Designing a nanobody against a YybH family protein

An aspartate on a loop of the target, a YybH family protein from Aestuariivivens sediminicola, is held by arginine and tyrosine side chains of the starting nanobody. The rest of the site lies mostly on strands that display aromatic rings and lysines.

Target sequence: MKYAIFLFCAMIAYPMNAQNTEQQNFQAIKNLLEEQRLAWNNYDLEAFMEGYWKSDSLKFYGSNGVTHGWKNTLERYQKGYPSKAHTGELVFKIKSISKIEDTSYYVMGAFFLYREVGDANGIFMIVLKKIDGQWKIIADTSC

Starting binder sequence: DVQLQASGGGSVQAGGSLRLSCVASQNISEMPGLGWYRQVPGSQRERVALIVQGKIYYAGSVEGRFTISRDNAKNSIYLQMNNLKPEDSAVYYCRAGLERFYWGQGTQVTVSS

Predicted complex (target, then binder):
């Protein structure tokens, strides 16, 4: 009775190439950050915000406390960076990109702003989720 | 946790040249931004020359006279200063970015007329 059931499960094995999928996810996440960097450097904060999850559930935790939601986070960036002189040239130094599970990753790194009004820098950790086929930042802490 | 040691300053007559060197304790190929700044007493440090992800920027007052360069094998950043003027007299600092900005201790440049 129990011997016949297990024979069919062993015959179909097309294992996913987990290393290839992780490589694709690493590259997609790097591309998201590069698109954010280019938007920032063009003083396009709305395009920069396209890297973030468009949801009231987005969490952004900066040095001035927690901001909830995509629109409130955009407004926080607009107030903090009111001109191209304040956005300057953004550079990321990614420390690590780490898998939580197949559709969730986190990134730790540093950012640098090269600006005529004075340079700035900080460290960040972001949590990303693949939502509707696209990677989005769902939580961000930067200080 | 990046140590930067700047050297090569000194006294020179106007029109002369100096070459500043800055040696880093960590691999500068991992550093997205490298630069030279200068400070005259009583003023803020001002940007002189900067390498950011392969793009090079100069202050207008030094453009055409100063050249920033790097040597990854020697973990070194250089500033070649030609046609020096008295207004170039300052303490020159190198700076590197990795997790934050790190500064060298500075080297004095004095240009007499």
């Amino acid at each position: 009775m129990k011997y016949a059931i297990f024979l069919f499960c062993a015959m179909i094995a097309y294992p996913m190439n987990a290393q290839n999928t992780e490589q694709q996810n690493f590259q997609a996440i790097k591309n998201l950050l590069e698109e954010q960097r280019l938007a920032w450097n063009n003083y396009d904060l709305e395009a920069f915000m396209e890297g973030y999850w468009k949801s009231d559930s987005l969490k952004f935790y900066g040095s001035n406390g927690v901001t909830h939601g995509w629109k409130n986070t955009l407004e926080r960036y607009q107030k903090g960076y009111p001109s191209k002189a304040h956005t300057g040239e953004l550079v990321f130094k990614i420390k690590s990109i780490s898998k939580i599970e197949d559709t969730s990753y986190y990134v730790m790194g540093a950012f640098f702003l090269y600006r005529e009004v004075g340079d700035a820098n900080g460290i960040f950790m972001i949590v990303l989720k693949k939502i509707d086929g696209q990677w989005k930042i769902i939580a961000d802490t930067s200080c | 946790d990046v140590q930067l040691q700047a050297s090569g300053g000194g006294s020179v007559q106007a029109g002369g040249s100096l070459r500043l060197s800055c040696v880093a304790s960590q691999n500068i190929s991992e550093m997205p931004g490298l630069g030279w700044y200068r400070q005259v007493p009583g003023s803020q440090r001002e940007r002189v020359a900067l390498i950011v992800q392969g793009k090079i920027y100069y202050a207008g007052s030094v453009e055409g006279r100063f050249t920033i360069s790097r040597d990854n094998a020697k973990n070194s950043i250089y500033l070649q200063m030609n046609n020096l003027k008295p207004e170039d007299s300052a303490v020159y600092y190198c700076r590197a970015g990795l997790e934050r900005f790190y500064w060298g201790q500075g080297t004095q440049v004095t240009v007499s007329s």

The structures and binding outcomes described here all come from computational prediction, not from measurement. Residues are numbered sequentially along each chain, without an antibody numbering scheme.

The aspartate is the target's Asp119, and its binder partners are framework residues Tyr37 and Arg47, along with Arg95 of CDR3, the third binding loop. Each round makes replacements in the binder and is compared with the reference, the best design so far, which at first is the starting design.

Round 1. Problem: If the variant with Val52Asp and Lys55Tyr were made, would it lose grip on the target? Solution: Yes, its predicted grip loosens greatly, and the reference stays. In CDR2, Val52 rests against the target's Tyr114 and Lys55 forms a salt bridge with its Glu89. The variant cannot be placed reliably, so any explanation rests on the old contacts. Removing a positive charge and adding a negative one near Glu89 may be costly, as may losing nonpolar contact with the ring.

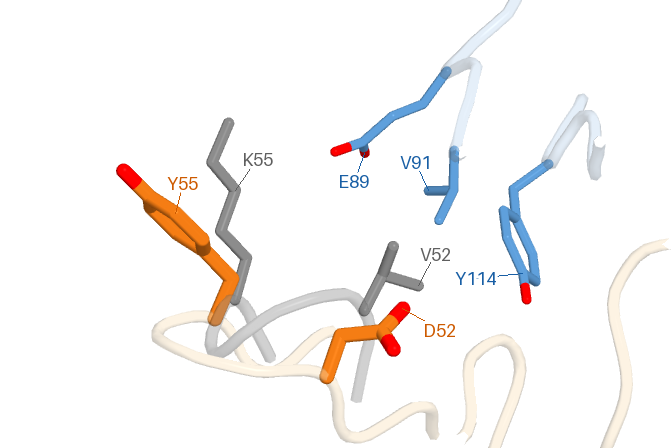
Val52Asp and Lys55Tyr are laid onto the earlier design's pose, with old side chains gray, new ones orange, and target residues Glu89, Val91 and Tyr114 blue. The close-ups each come from a single predicted structure, whose polar contacts are dashed; the description keeps to bonds found in a majority of the models.

Round 2. Problem: Suppose someone swaps in Arg100Ile. Is that an upgrade for binding? Solution: No, it is a large predicted downgrade, and the arginine stays. This CDR3 residue only grazes the target's Phe112 and Asn121, yet with isoleucine there the binder has no dependable position on the target. Such light contacts do not explain the loss, though a branched side chain might alter the loop's shape.

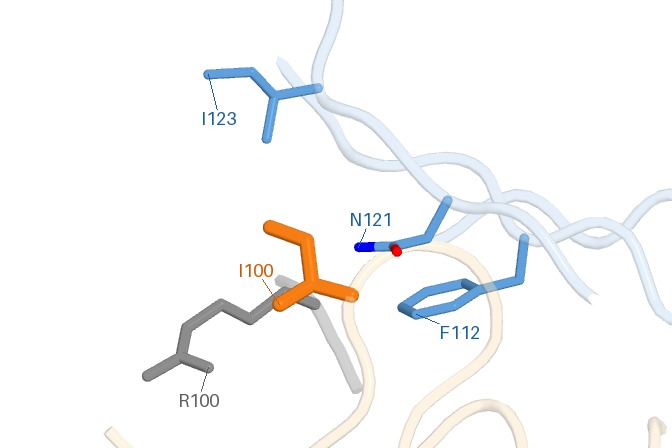
Arg100Ile is laid onto the earlier design's pose beside target residues Phe112, Asn121 and Ile123.

Round 3. Problem: Do Gly33Pro and Leu98Ser weaken the interaction between binder and target? Solution: Yes, the modelled interaction weakens, and neither is kept. Gly33 in CDR1 brushes the target's Tyr114, while Leu98 in CDR3 skims its Lys93, Ala110 and Phe112. The new contacts are uncertain. Proline restricts the backbone and serine gives up nonpolar surface, so either could contribute.

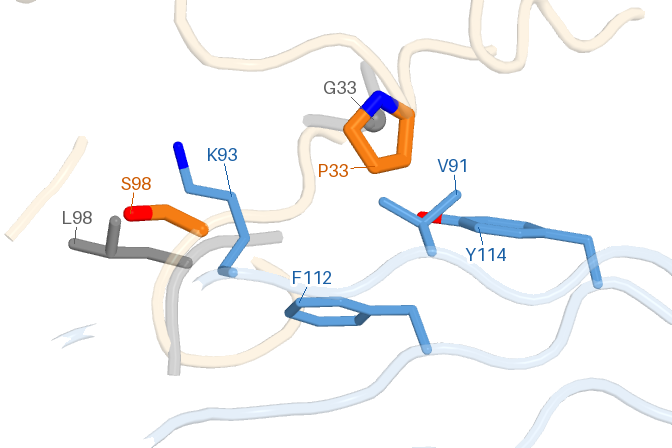
Gly33Pro and Leu98Ser appear with target residues Val91, Lys93, Phe112 and Tyr114.

Round 4. Problem: Does the variant with Gly97Thr and Phe101Thr bind more tightly than the reference? Solution: No, predicted binding is far weaker, and the variant is dropped. In CDR3, Gly97 just reaches the target's Phe112, whereas Phe101 lies across its Phe112, Tyr114, Asp119 and Asn121. No convincing complex emerges for the variant. Threonine probably cannot cover the surface that the ring does, although the added bulk at position 97 may share the blame.

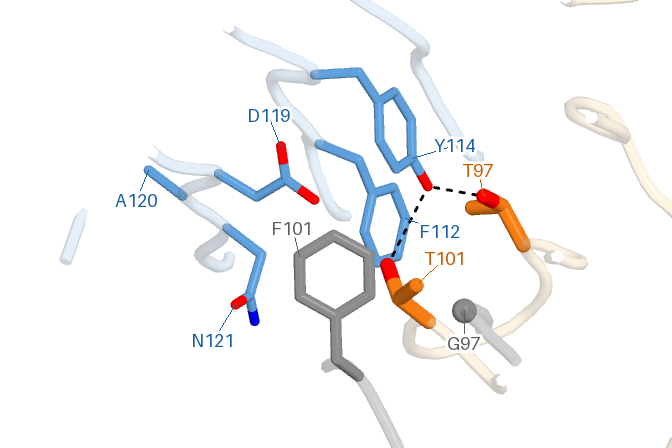
Gly97Thr and Phe101Thr appear with target residues Phe112, Tyr114, Asp119 and Asn121.

Round 5. Problem: Would a variant carrying Leu50Tyr and Arg95Met lose grip on the target? Solution: Yes, its computed grip loosens sharply, so the reference stands. The binder's Leu50, in CDR2, sits against the target's Tyr114, and Arg95 makes a salt bridge to the target's Asp119. How the variant would sit is unresolved. Uncharged methionine cannot keep that bridge, and tyrosine may crowd Tyr114, but the two effects are not separated.

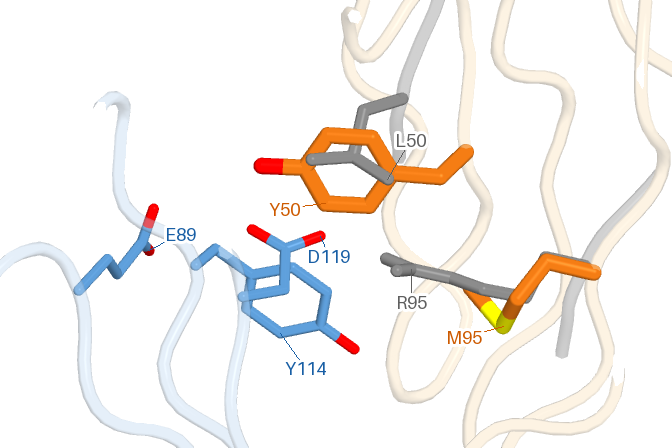
Leu50Tyr and Arg95Met appear with target residues Glu89, Tyr114 and Asp119.

Round 6. Problem: Suppose someone swaps in Pro32Val and Glu99Asp. Is that an upgrade? Solution: Yes, it is a predicted upgrade, and this variant becomes the reference. Val32 in CDR1 nestles against the target's Val91 and Phe112, as the proline does before it. In CDR3, the shorter Asp99 gives up glutamate's salt bridge to the target's Lys95 and lightly meets its Ala110, Phe112 and Ile123. Elsewhere, the binder's Gln53 gains a hydrogen bond to the target's Arg37, on a helix. Valine may let CDR1 settle better on the nonpolar patch, but neither replacement can be credited alone.

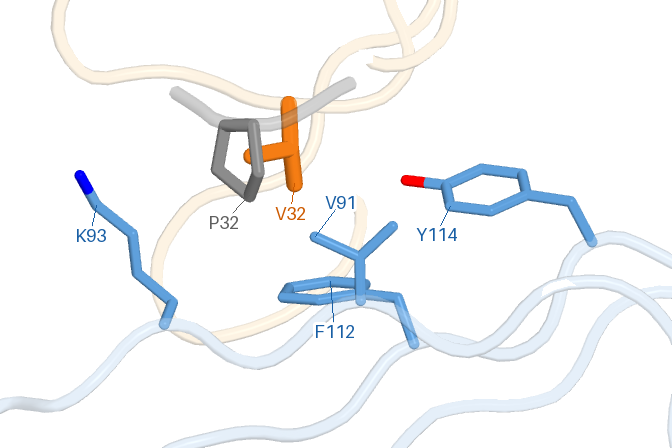
Pro32Val appears with target residues Val91, Lys93, Phe112 and Tyr114.

Round 7. Problem: Do Val52Tyr, Lys55Asn and Phe101His weaken the interaction? Solution: Yes, they are predicted to weaken it severely, and all are discarded. In the reference, Val52 leans on the target's Glu89 and Tyr114, Lys55 only brushes Glu89, and Phe101 covers the target's aromatic patch around Phe112. The variant has no trustworthy placement. Histidine keeps a ring at position 101, but perhaps one too small and polar, and tyrosine may be too large at position 52.

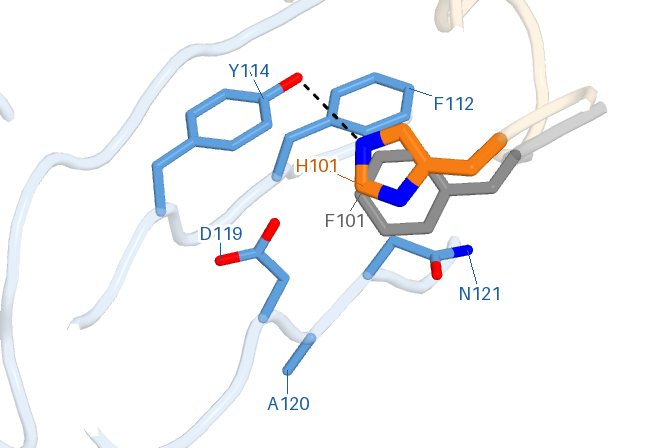
Phe101His appears with target residues Phe112, Tyr114, Asp119 and Asn121.

Round 8. Problem: Does the Leu50His variant bind the target more tightly than the reference? Solution: No, modelled binding is weaker, and the reference keeps its leucine. Both side chains press against the target's Tyr114, so the contacts alone do not explain the decline. The more polar histidine may be a poorer partner for the ring in this design.

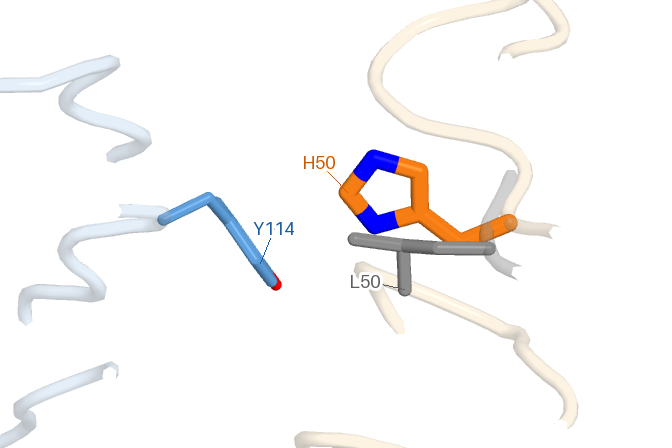
Leu50His appears with target residue Tyr114.

Round 9. Problem: If Glu30Ile, Leu50His and Gly97Ala were made together, would the binder lose grip? Solution: No, its predicted grip tightens, and all three enter the reference. Ile30 in CDR1 loses glutamate's salt bridge to the target's Lys93 but keeps the backbone hydrogen bond to it. His50 takes over leucine's contact with the target's Tyr114, and Ala97 sits against its Phe112, which glycine hardly reaches. The binder's Val32 now also meets Lys93, while its Gln53 loses the bond to the target's Arg37. Since Leu50His alone is unfavorable, the gain probably comes from one or both of the others, perhaps through alanine's methyl group filling a small gap.

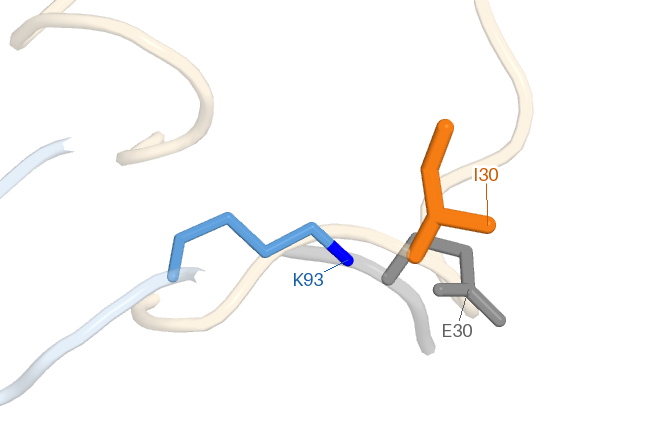
Glu30Ile appears with target residue Lys93.

Round 10. Problem: Suppose someone swaps in Ala97Thr and Arg100Gly. Is that an upgrade for binding? Solution: No, it is a steep computed downgrade, and neither is adopted. Ala97 fits against the target's Phe112, and Arg100 skims that ring and the target's Asn121. The variant's contacts cannot be read with confidence. Threonine may overfill a space that suits alanine, and glycine may slacken CDR3. Both ideas agree with rounds 2 and 4, but neither is isolated here.

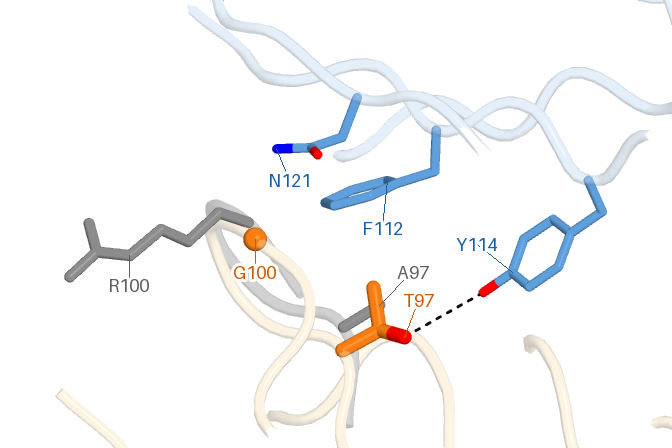
Ala97Thr and Arg100Gly appear with target residues Phe112, Tyr114 and Asn121.

Round 11. Problem: Does Gly33Tyr weaken the interaction between binder and target? Solution: Yes, the predicted interaction is far weaker, so glycine stays. Gly33 makes only glancing contact with the target's Tyr114, and the tyrosine variant finds no reliable seat. As with proline in round 3, the position may lack room for a side chain or need a backbone shape that glycine adopts most easily.

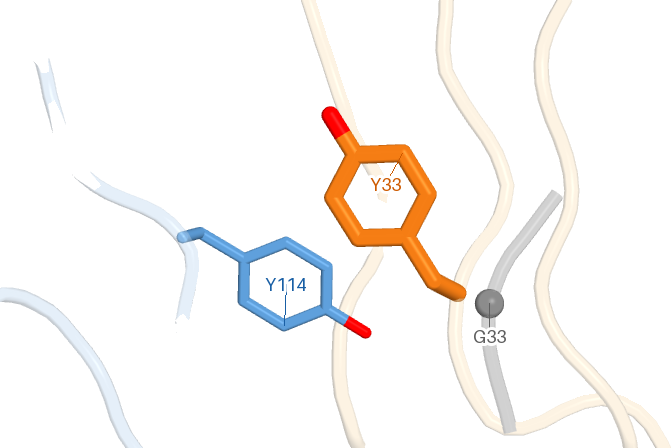
Gly33Tyr appears with target residue Tyr114.

Round 12. Problem: Does the Asp99Tyr variant bind more tightly than the reference? Solution: Yes, it is predicted to bind more tightly, and it becomes the reference. Asp99 only grazes the target's Ala110, Phe112, Gly122 and Ile123, whereas Tyr99 lies against its Lys93, Lys95 and Ala110. As the sole replacement, it earns the credit. Lysine has a long hydrocarbon stem beneath its charge, and a broad ring probably uses that surface better than a short acid can.

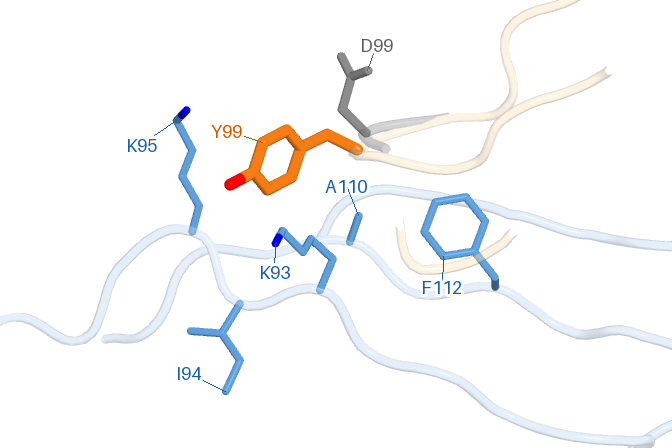
Asp99Tyr appears with target residues Lys93, Lys95, Ala110 and Phe112.

Round 13. Problem: Would the binder lose grip with Ile30Leu and Phe101Thr? Solution: Yes, its modelled grip loosens greatly, and the reference is unchanged. Ile30 bonds to the target's Lys93 through its backbone, which leucine could in principle do too, while Phe101 uses its ring to cover the target's Phe112 and Tyr114. The variant's orientation is uncertain. Losing the ring is the likelier cause, echoing round 4, though Phe101Thr is not tested alone.

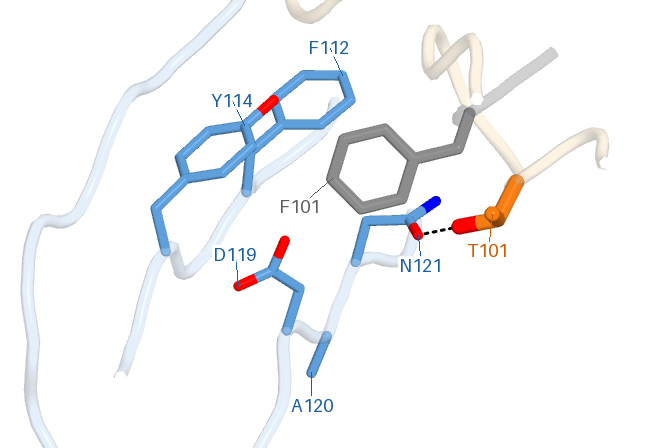
Phe101Thr appears with target residues Phe112, Tyr114, Asp119 and Asn121.

Round 14. Problem: Suppose someone swaps in His50Ser, Gln53Asn and Phe101Arg. Is that an upgrade? Solution: No, it is a large predicted downgrade, and none is kept. In the reference, His50 meets the target's Tyr114, Gln53 its Val91, and Phe101 the patch around its Phe112. No credible arrangement emerges for the variant. The shorter CDR2 side chains may fall short of their partners, and arginine may suit the aromatic patch poorly despite the target's nearby Asp119.

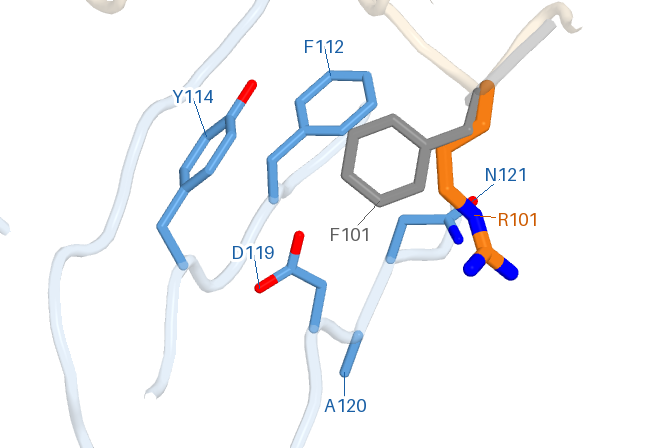
Phe101Arg is laid onto the earlier design's pose beside target residues Phe112, Tyr114, Asp119 and Asn121.

Round 15. Problem: Do Gly33Leu and Tyr99Gln weaken the interaction? Solution: Yes, the computed interaction weakens greatly, and both are set aside. Gly33 lies at the edge of the target's Tyr114, and Tyr99 covers its Lys93, Lys95 and Ala110. Where the new side chains would rest is unclear. Leucine probably meets the same difficulty as other replacements at position 33, while glutamine removes the ring favored in round 12.

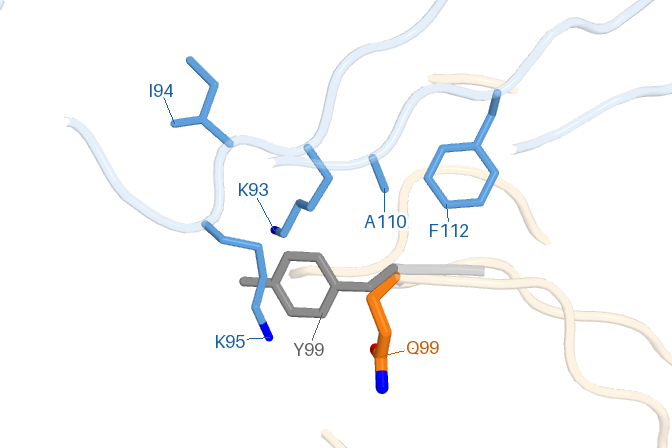
Tyr99Gln appears with target residues Lys93, Lys95, Ala110 and Phe112.

The best design overall is the reference from round 12, which differs from the start by Glu30Ile, Pro32Val, Leu50His, Gly97Ala and Glu99Tyr. Its predicted binding is far better than the starting design's, and its interface is modelled with confidence.

Final binder sequence: DVQLQASGGGSVQAGGSLRLSCVASQNISIMVGLGWYRQVPGSQRERVAHIVQGKIYYAGSVEGRFTISRDNAKNSIYLQMNNLKPEDSAVYYCRAALYRFYWGQGTQVTVSS

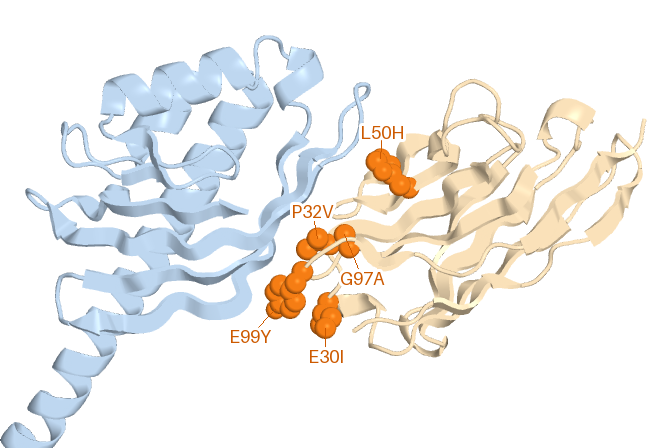
The whole final complex is shown with the target pale blue, the binder pale orange, and side chains that differ from the start as orange spheres.

The predictions favor a binder that covers the target's strands with nonpolar and aromatic side chains. That means valine at position 32 against the target's Val91, Lys93 and Phe112, a small alanine at 97 against Phe112, and tyrosine at 99 along the target's lysines. It also means phenylalanine at 101 across Phe112 and Tyr114. Of these, only the tyrosine's benefit is isolated.

Around this core, the favored design holds the target's Asp119 through the hydroxyl of Tyr37 and the positive charges of Arg47 and Arg95. The binder's His50 and Val52 meet Tyr114, although histidine shows no advantage of its own, its Gln53 meets Val91, and the backbone at position 30 bonds to Lys93. Salt bridges to the target's lysines appear dispensable.

The predictions argue against replacing the binder's Gly33 or Arg100, despite their slight contacts. On the less direct evidence of combined replacements, they also disfavor threonine at 97, an acid or a bulky ring at 52, loss of the charge at 95, and a smaller or more polar side chain in place of Phe101.